Mutating an antibody Fv against a Leptospira restriction endonuclease

The target is a restriction endonuclease from Leptospira interrogans, possibly a single domain of it: MENFGFERLLKNLFIKLGSRETKIVPRSKDKGSDLIVEFYIFDIVPVQISVQAKHWNESNPVKREEIEQLKTGIESDGTNYGLFITSGIYTQEAMDYVEQLYTEGIIIHLIDGLQLSSLLFKESVFDLT

The starting Fv, with VH and VL each numbered sequentially: VH: EVQLVQSGAEVKKPGESLKISCKGSGYTFTNYYIHWVRQAPGQRLEWMGSINANKGVPAYNQKFKDRFVFSLDTSVSTAYLQISSLKAEDTAVYYCARGRLTTMEYWGQGTTVTVSS VL: DIQMTQSPSSVSASVGDRVTITCSASQGIYDNLNWYQQKPGKAPKLLIYHADRLQSGVPSRFSGSGSGTDFTLTISSLQPEDFATYYCQYDGFKSSTFGGGTKLEIK

Modelled complex:
Amino acid sequence: MENFGFERLLKNLFIKLGSRETKIVPRSKDKGSDLIVEFYIFDIVPVQISVQAKHWNESNPVKREEIEQLKTGIESDGTNYGLFITSGIYTQEAMDYVEQLYTEGIIIHLIDGLQLSSLLFKESVFDLT
Amino acid sequence: EVQLVQSGAEVKKPGESLKISCKGSGYTFTNYYIHWVRQAPGQRLEWMGSINANKGVPAYNQKFKDRFVFSLDTSVSTAYLQISSLKAEDTAVYYCARGRLTTMEYWGQGTTVTVSS
Amino acid sequence: DIQMTQSPSSVSASVGDRVTITCSASQGIYDNLNWYQQKPGKAPKLLIYHADRLQSGVPSRFSGSGSGTDFTLTISSLQPEDFATYYCQYDGFKSSTFGGGTKLEIK
């Protein structure tokens, strides 16, 4: 229901992680990624990442077809890497597909709900007081 | 120093074609987007589209998907805007701009195009 | 397509005045709103990006605010070099629309 709230949370996380620019992509006819993020390696080399995000629980795991959408988004966006983030989990087929894509030179990293929660806590993105 | 230098002014007749160049220097050309923005005399700025200099993937504003072609020559760090079948309403200043993702921080000086009979 | 409505179309003000320019989007655009200054014969200059972030080298008298559909550029104390045309821009990655501009003139 609150995908805008989730995407805004992730933007704040990326800013706290040191992104130089993070853009939330409005959903219109475009089937690209939800966010585009830029980091600098050594403050010199920009790295551009296409991010797909799902605010799903563990009863709705991310499947291979969602990873395929991110793959298409990397190509359409013209970025270097993909990052998939869920508040839930991934199917084995999705994880296997990511490994297959790696052998084809397409790099996608997966973050599940546990890893996301750890990052949010560590970076104090969420002030609950 | 980041610079974008555009080719010089053009005076053309309807039906002709032209190709505007935008040469980037002082940065890694292939790590950024090049945007094209048009401004007709006395009018607002119009975003025409962008091209990712790494993969050469253009995205066009729907208004400009016909007759306007973005291209690159990464060997000389140059983006191009090609306009075919010129019309009088194509009279404008054409800017290129470098975007990190979207934010157009660095702009070329503009190329004035005049299309008249 | 997202339409950007900018107001006023022109404003006459004196050095030292506080000036406010507004921009409205036809639908929600998050914080995907930039502000530019353009002087005659010159390329636009980025002032504010992501609605409220000041571009490096831009004086702190410029500020931006808003999110969703309604956005504001404020110049807290007008200087002689601020007389120009100001544009807002929806900048949504691969989709962009500029406002109609606000011409800021000396009174």

All structures and binding effects here are computed, and none has been measured.

Problem: With the starting design as the reference, what does VH T103→S + VL R53→K + VL F93→L do?

Solution: It is predicted to be tolerated, with no clear change, so the reference stays. In CDR-H3, S103 drops threonine's hydrogen bond to target E21, and in CDR-L2, K53 gives up a faint touch on target I15. In CDR-L3, L93 still rests against target I36 but trades D77 for K23, while VL K94 gains a salt bridge to D77. These shifts may cancel.

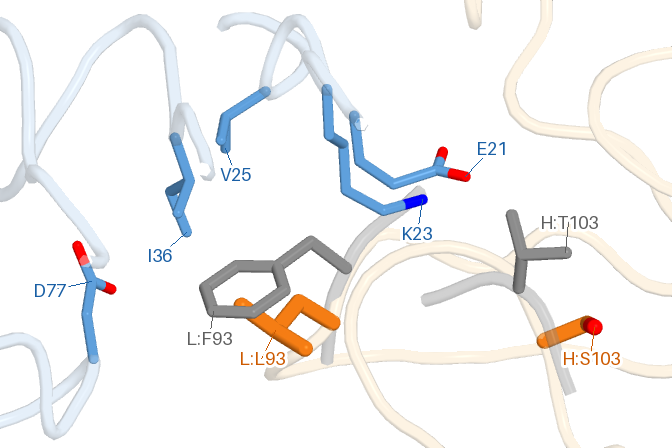
VL F93→L and VH T103→S near target E21, K23, I36 and D77, with old side chains gray, new ones orange and target residues blue. Here and below, any dashes link polar atoms that lie close in one sampled model; the discussion ignores those that don't recur across predictions.

Problem: How does VL F93→Y fare?

Solution: The predicted loss is large. Phenylalanine lies against target I36 and D77, whereas the tyrosine variant cannot be placed reliably, so contacts cannot explain the cost of its hydroxyl.

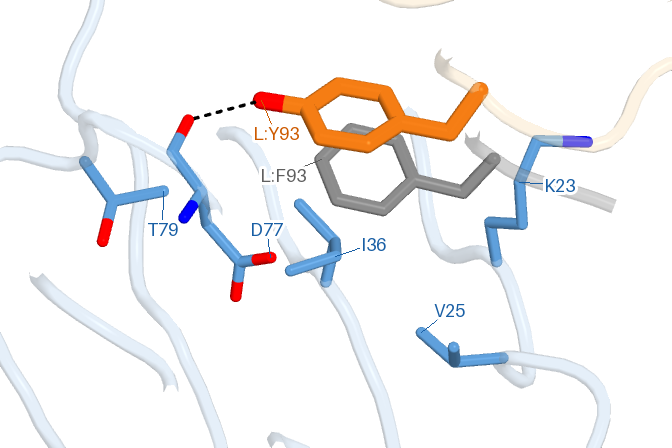
VL F93→Y with target V25, I36 and D77.

Problem: What about VL Y90→H, also in CDR-L3?

Solution: The prediction is level, and the reference stands. Tyrosine leans on P26 in a target loop, which the smaller histidine only grazes. That contact appears to matter little.

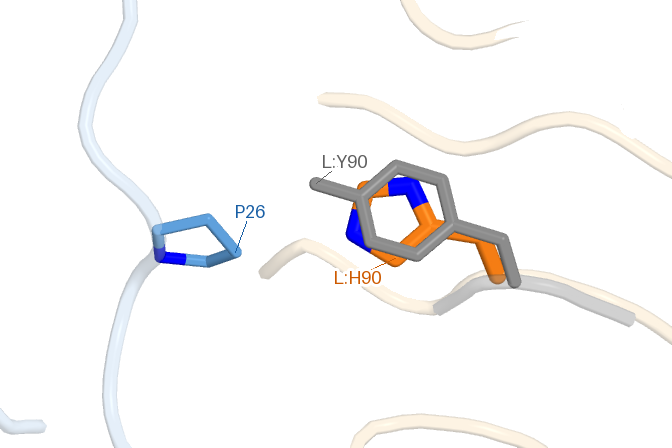
VL Y90→H beside target P26.

Problem: What follows from VL N32→D in CDR-L1?

Solution: The predicted effect is positive, making this the new reference. Asparagine hydrogen-bonds to target K23 and the backbone of I24. Aspartate, similar in shape but negatively charged, forms salt bridges with K11 on a target helix and K23 on a strand. Matching these lysines probably explains the gain, which comes even as VL Y90 leaves P26.

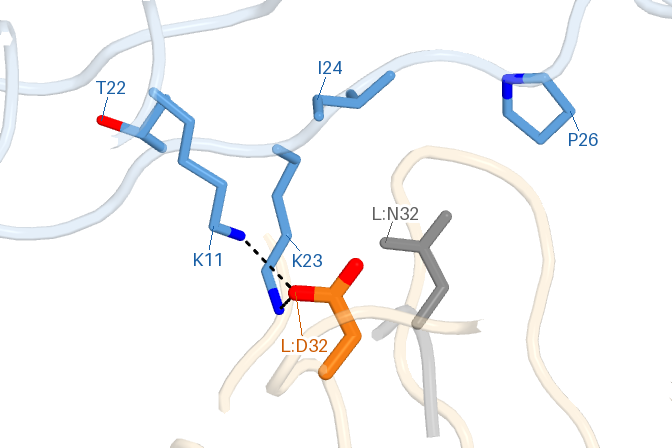
VL N32→D with target K11, K23 and I24.

Problem: How does VH N52→S + VH R100→E compare?

Solution: The pair comes out ahead in the prediction and is carried forward. In CDR-H3, R100 holds a positive charge near target R20. Glutamate removes that repulsion, settles against target E21 and Y40 and hydrogen-bonds to Y40, though it sits near the like-charged E38. In CDR-H2, S52 keeps the bond to the target's G78 backbone and nestles against it, but loses the bond to Q48. The charge reversal is a plausible cause, although neither mutation is tested alone.

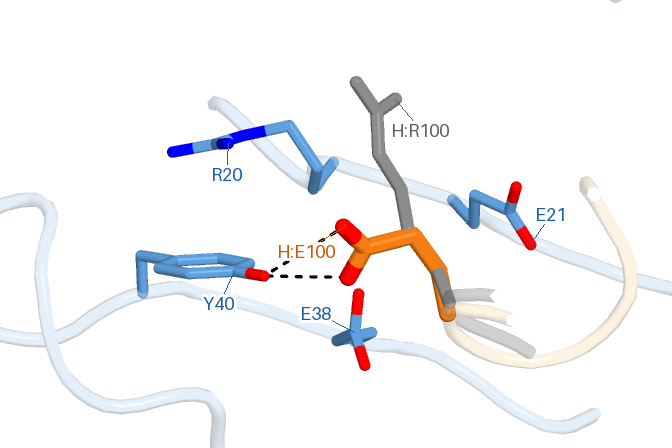
VH R100→E among target R20, E21, E38 and Y40.

Problem: What happens with VH Y33→S in CDR-H1?

Solution: This is predicted to be severely damaging. Tyrosine lies against target Q48 and hydrogen-bonds to the D77 backbone. The variant has no dependable modelled position, but serine is presumably too short to do both jobs.

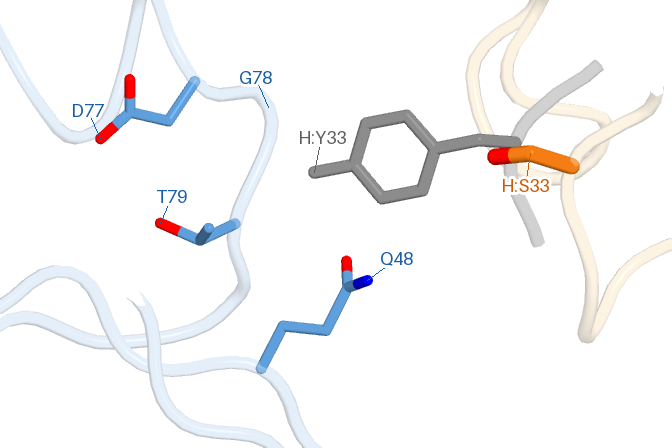
VH Y33→S with target Q48, D77 and G78.

Problem: What does VL Y30→D do in CDR-L1?

Solution: It makes little predicted difference and is not kept. Tyrosine's contacts with target R8 and I24 give way to salt bridges with R8 and K11, apparently an even trade.

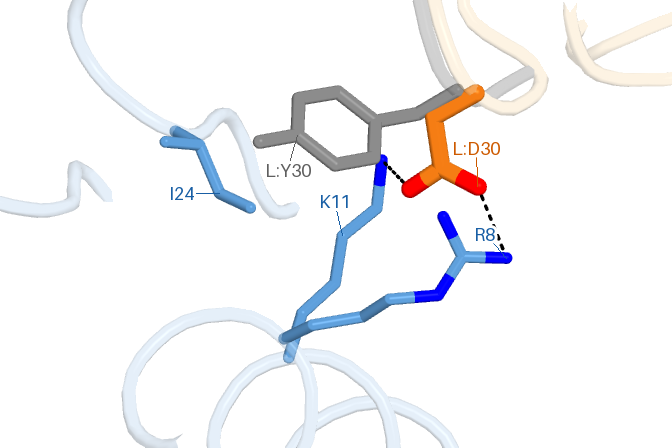
VL Y30→D with target R8, K11 and I24.

Problem: And VH Y33→N?

Solution: A large predicted loss follows, with no trustworthy model of the complex. Asparagine can hydrogen-bond, but like serine it lacks the ring and reach that tyrosine brings to target Q48 and D77, which suggests polarity alone is insufficient.

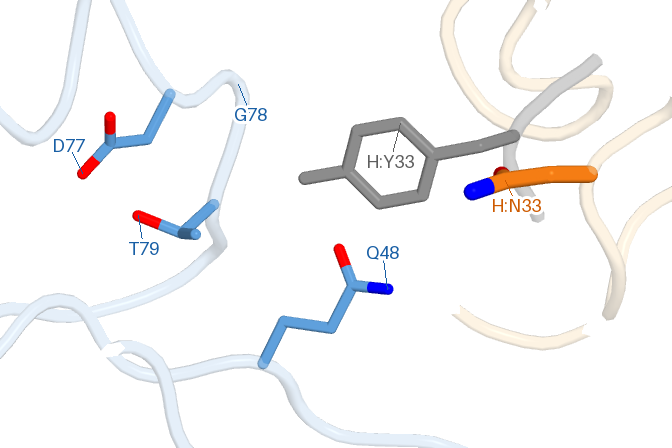
VH Y33→N with target Q48, D77 and G78.

Problem: What comes of VH Y32→R + VL F93→Y?

Solution: The combination falls far behind in the prediction. In the reference, CDR-H1's Y32 hydrogen-bonds to target Y40 and touches P46, while F93 meets target I36 and D77. The variant's placement is uncertain, and since F93→Y is costly alone in the starting design, the arginine cannot be judged.

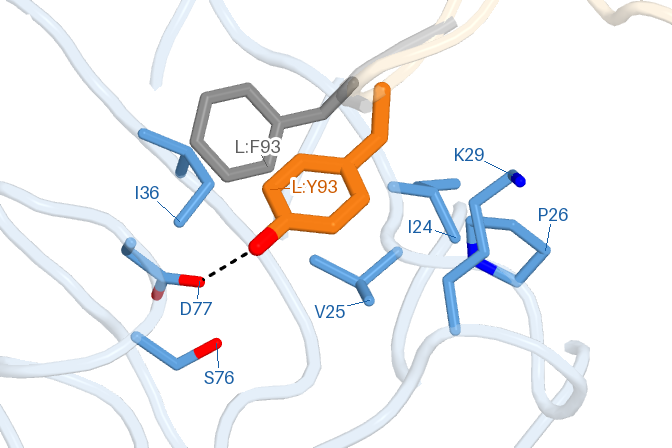
VL F93→Y with target V25, I36 and D77.

Problem: How does VH A53→T + VH K55→N + VL Y30→D perform?

Solution: It brings a predicted gain and becomes the reference. In CDR-H2, position 53 has no lasting target contact either way. K55 touches target G78 and bonds to the T79 backbone, whereas N55 bonds to the E75 backbone, and neighboring VH N54 takes up the T79 bond. VL D30 again pairs with target R8 and K11. Because Y30→D alone is neutral, the gain probably needs the CDR-H2 changes, perhaps together with it.

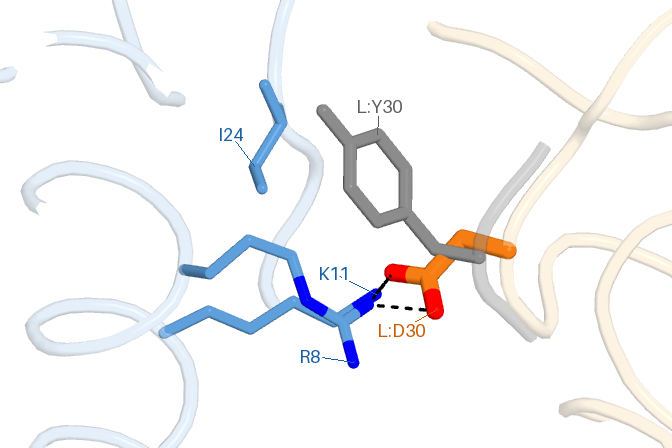
VL Y30→D beside target R8, K11 and I24.

Problem: What is the effect of VH N31→D + VH S52→D + VH T102→I?

Solution: The predicted effect is strongly negative, and no reliable arrangement emerges. In the reference, N31 contacts target P46 and Q48, S52 bonds to the G78 backbone, and CDR-H3's T102 hydrogen-bonds to target E21 and K23. Isoleucine lacks threonine's hydroxyl, and the aspartates add charge where the partners are uncharged. Any of these could be responsible.

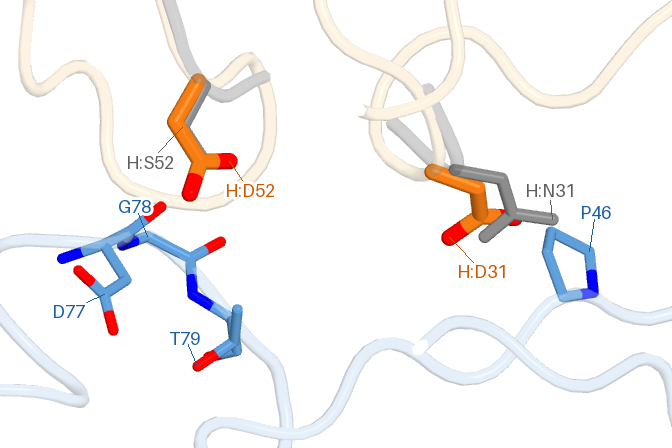
VH N31→D and VH S52→D laid onto the earlier design's pose, with target P46, D77, G78 and T79.

Problem: Where does VH E100→D + VL D91→Q land?

Solution: It lands far behind in the prediction. The shorter D100 keeps the salt bridge to target R20 and the bond to Y40, but loses glutamate's snug fit against E21, E38 and Y40. In CDR-L3, Q91 escapes the like charge of target E21 and keeps its backbone bond to K23, but forfeits the K23 salt bridge. CDR-H1 also loses contacts with target Y40 and Q48. Both reach and charge may matter, but this round cannot separate them.

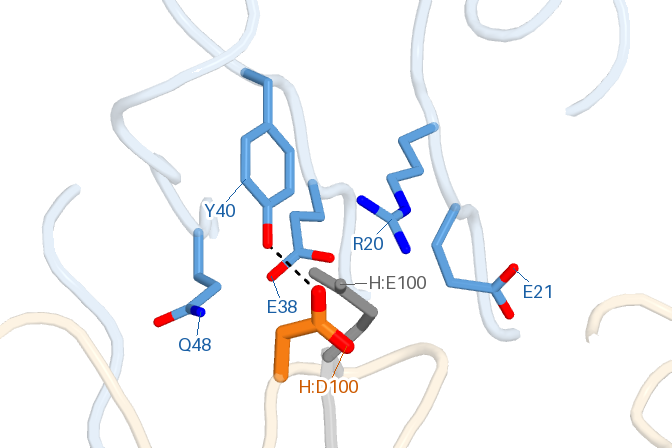
VH E100→D among target R20, E21, E38 and Y40.

Problem: What does VL F93→Y do in the current reference?

Solution: Once more it is predicted to be very damaging. Tyrosine keeps contact with target V25, I36 and D77, adds P26 and K29, and hydrogen-bonds to K29 and D77. Elsewhere, VH T102 loses its bond to target K23, and VL K94 its salt bridge to D77. Those losses may contribute, but the contacts do not fully explain so large a drop.

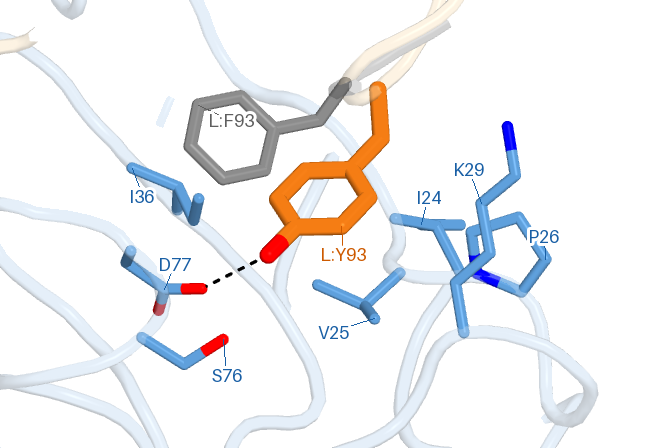
VL F93→Y with target V25, P26, K29, I36 and D77.

Problem: What about VH N54→L + VL F93→W?

Solution: The pair is predicted to be advantageous and is kept. L54 exchanges a hydrogen bond to the target's T79 backbone for close contact with T79 and N80 in that loop. W93 preserves the contacts with target V25, I36 and D77 and adds a hydrogen bond to D77. Tyrosine makes such a bond too, so the bond alone is an unlikely explanation, and neither mutation can take sole credit.

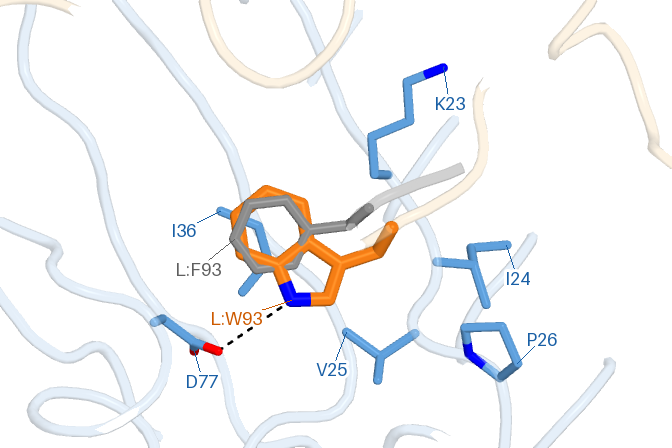
VL F93→W with target V25, I36 and D77.

This last reference is the best design overall, far ahead of the start in the prediction and with a confidently modelled interface. It carries VH N52→S + A53→T + N54→L + K55→N + R100→E and VL Y30→D + N32→D + F93→W.

Its sequence is: VH: EVQLVQSGAEVKKPGESLKISCKGSGYTFTNYYIHWVRQAPGQRLEWMGSISTLNGVPAYNQKFKDRFVFSLDTSVSTAYLQISSLKAEDTAVYYCARGELTTMEYWGQGTTVTVSS VL: DIQMTQSPSSVSASVGDRVTITCSASQGIDDDLNWYQQKPGKAPKLLIYHADRLQSGVPSRFSGSGSGTDFTLTISSLQPEDFATYYCQYDGWKSSTFGGGTKLEIK

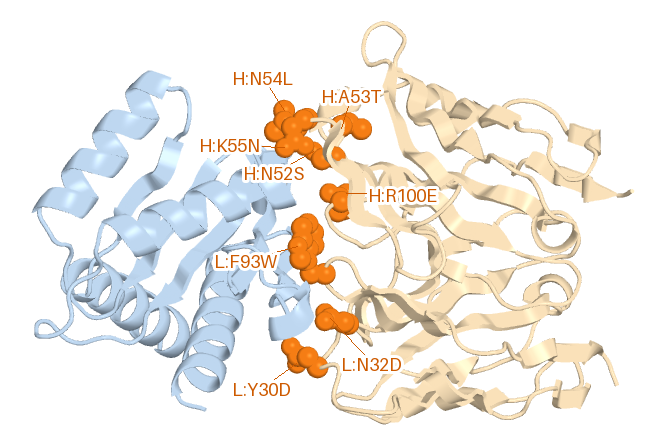
The final complex, with the target pale blue, the binder pale orange and side chains that differ from the start as orange spheres.

Against this target, the predictions favor acidic VL residues facing target R8, K11 and K23. The evidence is clearest for VL D32, with D30, D31 and D91 completing the patch. In CDR-H3, they favor glutamate at VH 100 near target R20 and Y40, followed by L101 against target I36 and Q48 and the hydroxyl of T102 between E21 and K23. Along the target's E75 to N80 stretch, the favored design retains VH Y33 and uses uncharged VH S52, L54 and N55, though these three are never tested singly. VL 93 suits a hydrophobic side chain against target I36, with phenylalanine or tryptophan in the leading designs.

The predictions argue against tyrosine at VL 93 and short polar residues at VH 33. Less certainly, since the mutations come in groups, they discourage aspartate at VH 31, 52 or 100, isoleucine at VH 102 and removing the charge at VL 91.